# Designing a nanobody against a bacterial TfoX/Sxy family protein

The nanobody covered a largely helical surface of this TfoX/Sxy family protein, where acidic side chains bordered a hydrophobic patch with lysines alongside. All structures and binding outcomes here came from computation, with nothing measured in the lab.

Target: MNDLLAGLPALTHRRMFGAYGLYSAGRFFAIIDDGTLYLKADEALKEEFKEAGSIVFSYPMKDGEVATLNYWSLPEEALEDHELAKVWALKSIAIANPPKKR

Starting nanobody: QVQLQESGGGLVQAGSSLRLACAATGSTFGIVAMGWYRQAPGKQRGMVAIITRSGRASYADSVKGRFTISRDNAKNTVYLQMNSLKPEDTATYYCHALVDLSVYGRGGATSYWGQGTQVTVSS

The predicted pose of the binder on its target:
Amino acid sequence: MNDLLAGLPALTHRRMFGAYGLYSAGRFFAIIDDGTLYLKADEALKEEFKEAGSIVFSYPMKDGEVATLNYWSLPEEALEDHELAKVWALKSIAIANPPKKR
Amino acid sequence: QVQLQESGGGLVQAGSSLRLACAATGSTFGIVAMGWYRQAPGKQRGMVAIITRSGRASYADSVKGRFTISRDNAKNTVYLQMNSLKPEDTATYYCHALVDLSVYGRGGATSYWGQGTQVTVSS
Repeated sequence: MNDLLAGLPALTHRRMFGAYGLYSAGRFFAIIDDGTLYLKADEALKEEFKEAGSIVFSYPMKDGEVATLNYWSLPEEALEDHELAKVWALKSIAIANPPKKR
Repeated sequence: QVQLQESGGGLVQAGSSLRLACAATGSTFGIVAMGWYRQAPGKQRGMVAIITRSGRASYADSVKGRFTISRDNAKNTVYLQMNSLKPEDTATYYCHALVDLSVYGRGGATSYWGQGTQVTVSS
């Protein structure tokens, strides 16, 4: 996973809800859960992920229902292709919120 | 800034071929990938094909085996060879470039889009 994303600037992480959030230059763009990378999407980008065979991040709630976040697994073709993985990550970074001003 | 100029669209019969071209000019150093997207009336813009700087390509399932994306690095130009065209391929085709802003000392990434070229496939 680290080698796959090595070309991204200022990559950092934080623990969240039993998973890890990833930031690039202060932009929250990805979640790692149980070894799987899920990338942030908006309405347009999620369609690209769906076409590529990606799976949406989901988790069970206390009432037995399943909730989702608009984060989608890295397409399989990119899992051992650093260059394709960087393209998908940068697509997510491009739609991610900028860091807060000081 | 990056400017993208598409060419090659048109009206053709089903089963025909077309070749689209997109030339990138301006601040092209930060481009990490270029590609083609399409949008039919009433639908969202969807990915058709992308190609990385090193020439690795990825395709939407609906066009695999029929479309081929290629690039000429010396001209900063990408091509989409569209074979066996179907009426379902009718759309406005947009060139896209993805730029990594870190090469300019900034955070983030951005997309640039062409004006679009119409492809119409009649039965």

Numbering is sequential along each chain, not by an antibody scheme. Every swap was made in the nanobody, and each variant was compared with the template, the best design up to that point.

## 1. Phe29 to Ser, Thr110 to Val

Against the starting design, this pair was predicted to bind more strongly, and it became the template. Position 29 in CDR1 never held a steady target contact, while position 110 in CDR3 only grazed target Ala94 before and after. The contacts did not explain the gain.

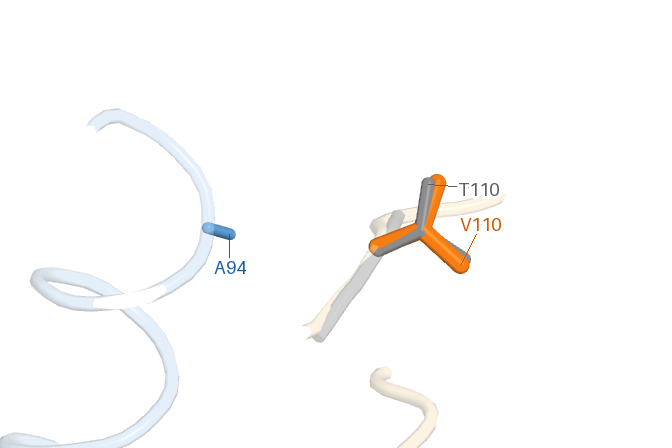
Thr110 to Val beside target Ala94, with the old side chain gray, the new one orange and target residues blue. Here and below, any dashes link polar atoms that lie close in one sampled model; the discussion ignores those that don't recur across predictions.

## 2. Ala33 to Gly, Ser58 to Gly

Placed in the template, these swaps left predicted binding about where it was and were not kept. CDR1 position 33 loosened against target Val87, and CDR2 position 58 lost its hydrogen bond to target Glu77. New packing by binder Met47 and Ile50 may have compensated.

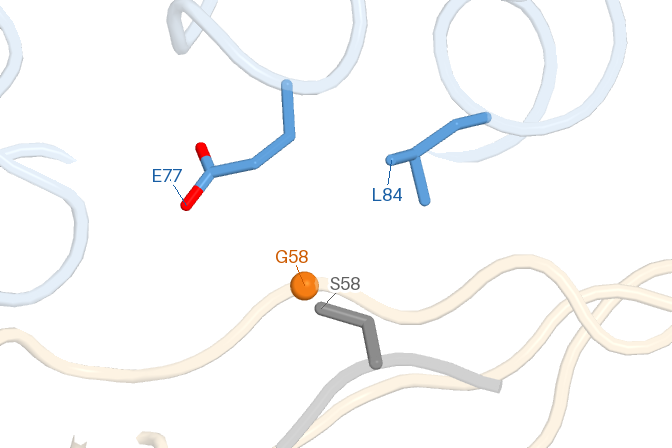
Ser58 to Gly with target Glu77 and Leu84.

## 3. Ser54 to Tyr, Gly108 to Asp

Versus the template, this variant was predicted to bind far worse. No reliable pose emerged. Ser54 in CDR2 had hydrogen-bonded to target Glu83 through backbone and side chain, and Gly108 in CDR3 had brushed target Arg27 and Ile93. Either site may have lacked room for a larger residue.

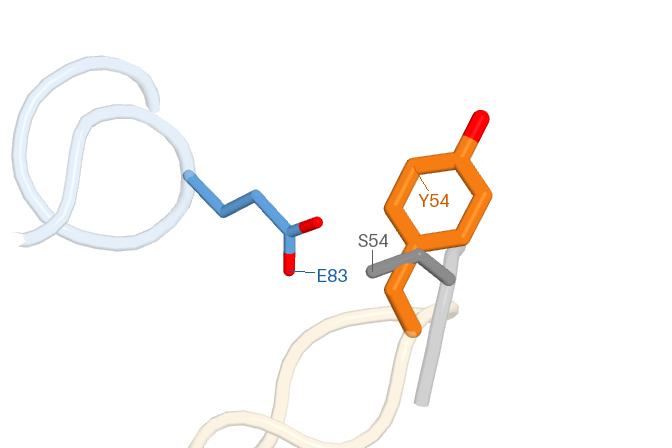
Ser54 to Tyr with target Glu83.

## 4. Val32 to Ile, Ala33 to Ile

These CDR1 swaps were a large predicted loss for binding, and the complex could not be modelled with confidence. Val32 had rested on target Leu90, and Ala33 on target Val87. Isoleucine matched that hydrophobic chemistry but may have been too bulky, particularly in place of alanine.

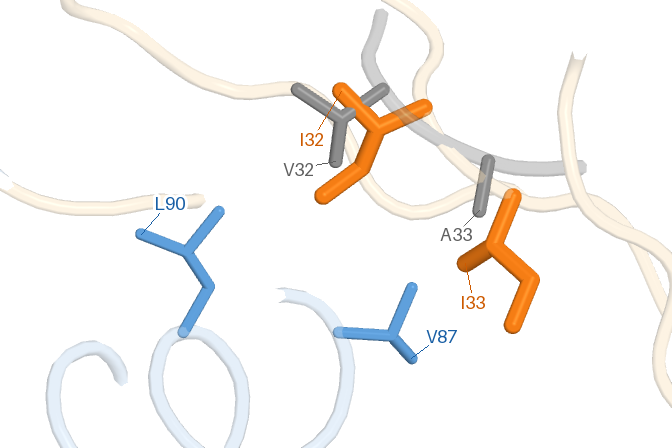
Val32 to Ile and Ala33 to Ile with target Val87 and Leu90.

## 5. Arg56 to Asn, Gly107 to Val

With these swaps, predicted affinity was roughly preserved, and the template stayed. CDR2 position 56 exchanged its salt bridge to target Asp81 for a hydrogen bond. Val107 in CDR3 settled against target Ala25, while binder Leu98 and Ala109 lost some packing. The changes may have offset one another.

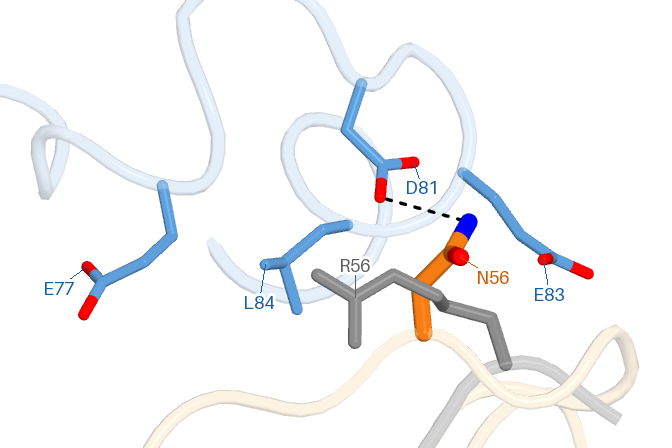
Arg56 to Asn with target Glu77, Asp81, Glu83 and Leu84.

## 6. Thr52 to Asp, Arg53 to Tyr

Against the template, this CDR2 pair was predicted to be far weaker. It had no dependable pose. Thr52 had hydrogen-bonded to target Glu83, which Arg53 had just reached. Adding a negative charge and removing a positive one beside that glutamate probably made the loop repel it.

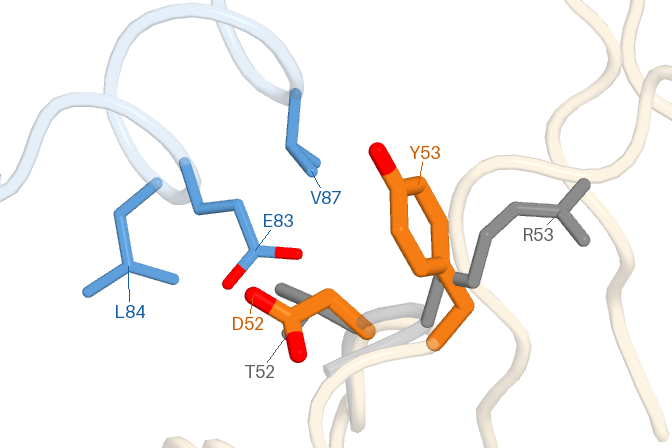
Thr52 to Asp and Arg53 to Tyr, laid onto the template's pose, with target Glu83, Leu84 and Val87.

## 7. Ile50 to Arg, Gly107 to Ser

These swaps shifted predicted binding sharply for the worse, leaving the binder's placement uncertain. Ile50 in CDR2 had lightly touched target Leu84 and Val87, a nonpolar setting that probably suited a charged side chain poorly. Position 107 seemed the less likely cause, having accepted valine in variant 5.

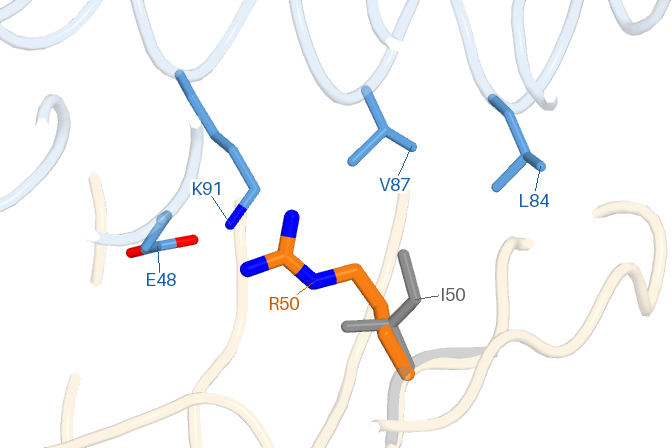
Ile50 to Arg, laid onto the template's pose, with target Glu48, Leu84, Val87 and Lys91.

## 8. Arg56 to Gln, Gly108 to Lys

This variant was predicted to bind far worse than the template, and it docked unconvincingly. Glutamine could not keep the salt bridge to target Asp81, but variant 5 had tolerated that loss. Suspicion fell on Gly108, now replaced by either charge in badly faring variants: the loop may have needed its small size or flexibility.

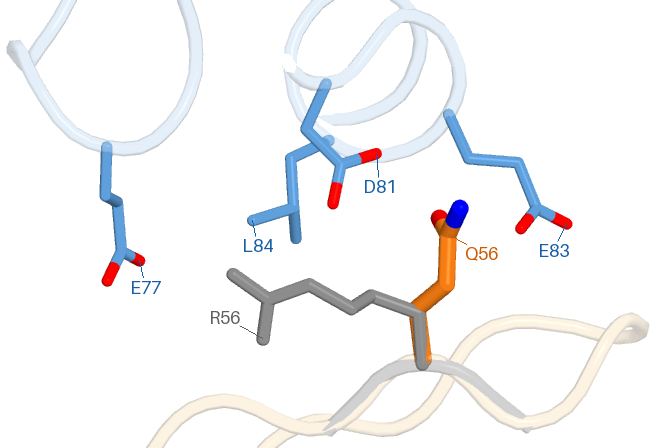
Arg56 to Gln, laid onto the template's pose, with target Glu77, Asp81, Glu83 and Leu84.

## 9. Ile50 to Tyr, Ser58 to Arg

This CDR2 pair was a large predicted gain for binding and became the new template. Tyr50 packed against target Val87 and Lys91, where isoleucine had made only glancing contact with the helix. Arg58 replaced serine's hydrogen bond to target Glu77 with a salt bridge and packing. Binder Gln44 also reached target Glu43, while binder Tyr37 lost its hydrogen bond to target Lys91. Fuller packing and charge pairing both plausibly helped, but neither swap was tested alone.

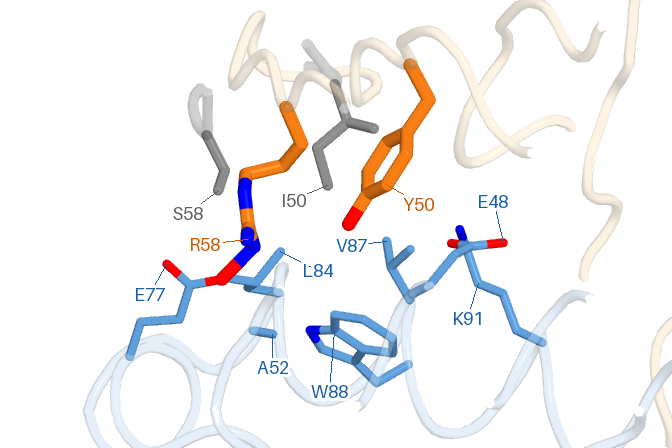
Ile50 to Tyr and Ser58 to Arg with target residues including Glu77, Val87 and Lys91.

## 10. Tyr50 to Leu, Ala109 to Lys

With these swaps, predicted affinity fell steeply, and no trustworthy pose remained. Leucine removed the ring that had lain against target Val87 and Lys91. In CDR3, lysine brought length and charge where Ala109 had nestled among target Leu90, Ile93 and Ala94. Either change could have disrupted the fit.

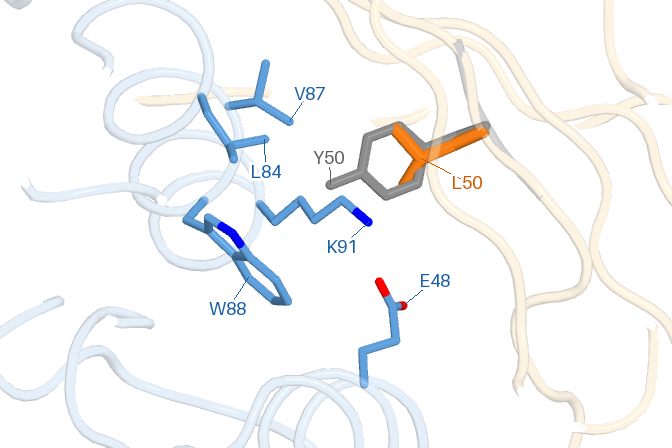
Tyr50 to Leu, laid onto the template's pose, with target residues including Val87 and Lys91.

## 11. Leu98 to Thr, Ser111 to Gln

Against the template, this CDR3 pair was computed to bind far more weakly. Leu98 had spanned target Val87, Leu90 and Lys91, whereas the shorter, more polar threonine held only Leu90. Gln111 pressed closer to target Ala94 than serine had, apparently too little to replace the central hydrophobic packing.

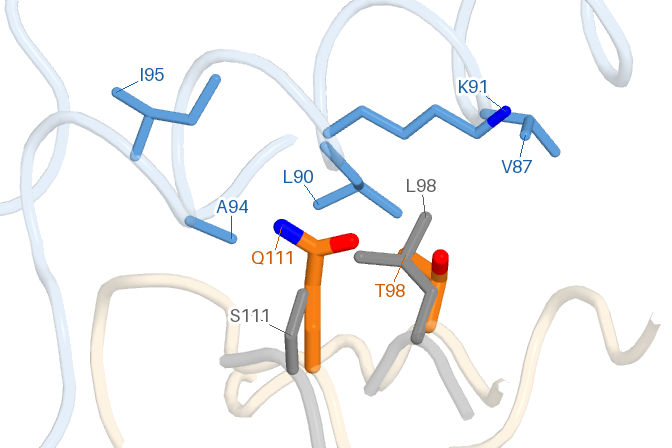
Leu98 to Thr and Ser111 to Gln with target residues including Val87, Leu90, Lys91 and Ala94.

## 12. Ser54 to Glu, Ser102 to Arg

In the template, these swaps shifted predicted binding unfavorably. Glu54 gave up the hydrogen bonds to target Glu83 and set a negative charge beside it. In CDR3, Arg102 traded packing on target Pro9 for a hydrogen bond to the backbone of target Gly7, but approached target Lys86. Repulsion at either site could have outweighed the new bond.

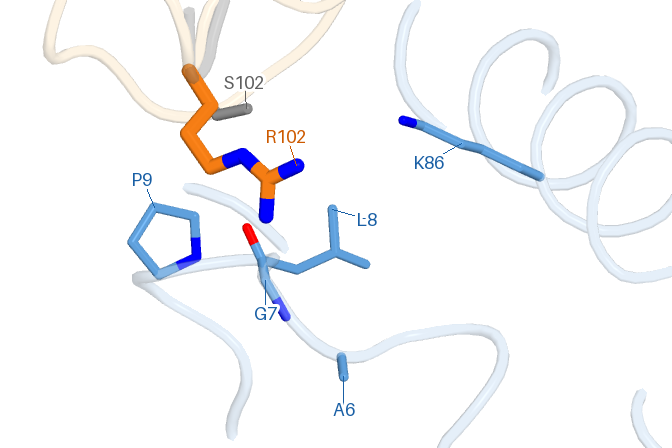
Ser102 to Arg with target residues including Gly7, Pro9 and Lys86.

## 13. Val32 to Met, Val110 to Met

This variant was predicted to bind about as well as the template and was not adopted. Met32 kept the packing on target Leu90, and Met110 only skimmed target Ala94 and Asn97. Position 32 thus accepted a larger, flexible residue, which pointed tentatively to Ile33 as the problem in variant 4.

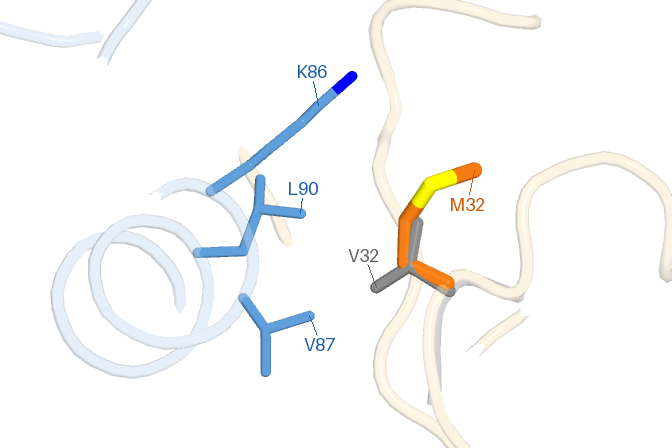
Val32 to Met with target Lys86, Val87 and Leu90.

## 14. Ser54 to Gly, Arg56 to Leu

These swaps were roughly binding-neutral in the prediction, so the template stood. Gly54 retained the backbone hydrogen bond to target Glu83, suggesting that serine's hydroxyl was dispensable. Leu56 lost the salt bridge to target Asp81 at little apparent cost, echoing variant 5.

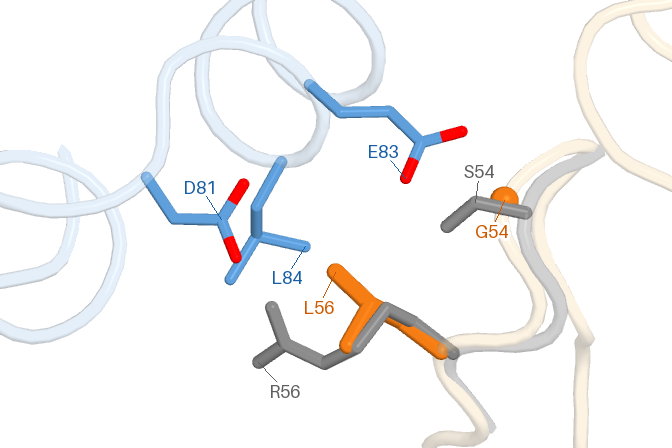
Ser54 to Gly and Arg56 to Leu with target Asp81, Glu83 and Leu84.

## 15. Arg106 to Phe, Val110 to Ile

With these CDR3 swaps, predicted affinity slipped. Arg106 had made no lasting target contact, and phenylalanine merely brushed target Pro9. Ile110 grazed target Ala94 just as valine had. These faint contacts offered no explanation.

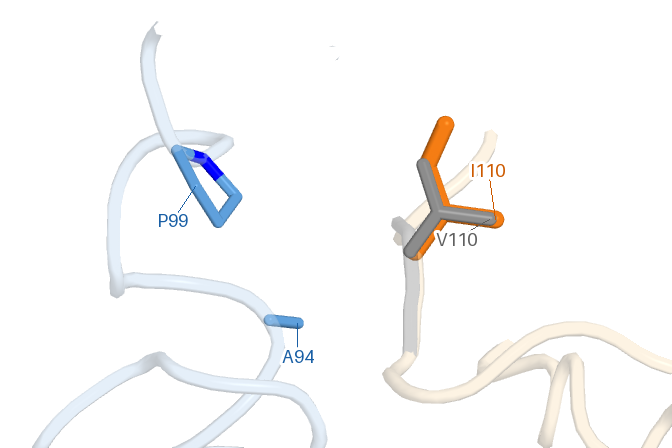
Val110 to Ile with target Ala94 and Pro99.

## 16. Arg58 to Tyr, Val110 to Ala

Against the template, this pair was predicted to be weaker. Tyr58 hydrogen-bonded to target Asp81 and leaned on target Leu84, but the salt bridge to target Glu77 vanished, as did framework packing on target Glu43 and Glu51. Ala110 remained peripheral, so the lost charge pair was the likelier cause, though it was not isolated.

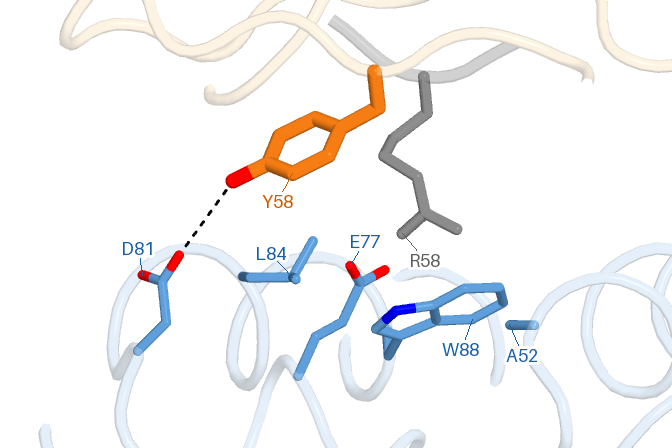
Arg58 to Tyr with target residues including Glu77, Asp81 and Leu84.

## What this target wants from a binder

Variant 9 was the best overall, carrying Ser29, Tyr50, Arg58 and Val110. Its interface was modelled with confidence, and it was predicted to bind far better than the starting design.

Final nanobody: QVQLQESGGGLVQAGSSLRLACAATGSTSGIVAMGWYRQAPGKQRGMVAYITRSGRARYADSVKGRFTISRDNAKNTVYLQMNSLKPEDTATYYCHALVDLSVYGRGGAVSYWGQGTQVTVSS

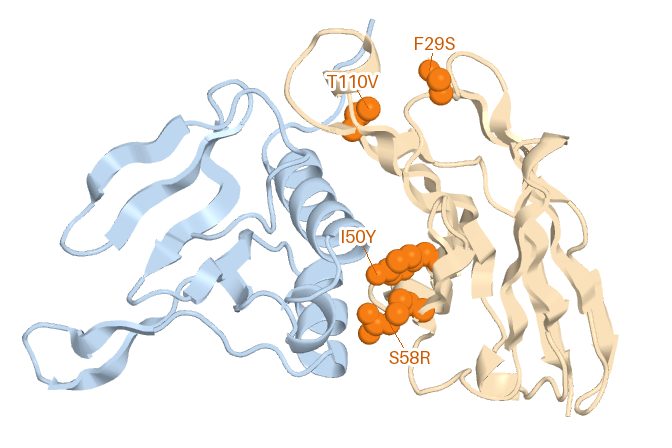
The final complex, with the target pale blue, the binder pale orange and side chains that differ from the start as orange spheres.

Because swaps came in pairs, preferences at single positions remained inferences. The predictions favored hydrophobic cover over the target helix from Val87 to Ala94: an aromatic Tyr50 and a full-sized Leu98, with small alanines at binder positions 33 and 109 and valine or methionine at 32.

Along the target's acidic edge, they favored binder Arg58 opposite Glu77, with a neutral hydrogen-bonding Thr52 and a small residue at 54 facing Glu83. Position 56 was more forgiving. The final model also kept hydrogen bonds from binder Tyr37 to target Glu48 and from the Gly108 backbone to target Ser24, plus a salt bridge from binder Asp100 to target Lys86.

The predictions argued against acidic residues near target Glu83, added positive charge near target Lys86, charged side chains over the hydrophobic patch, and extra bulk at binder positions 33, 54, 108 and 109.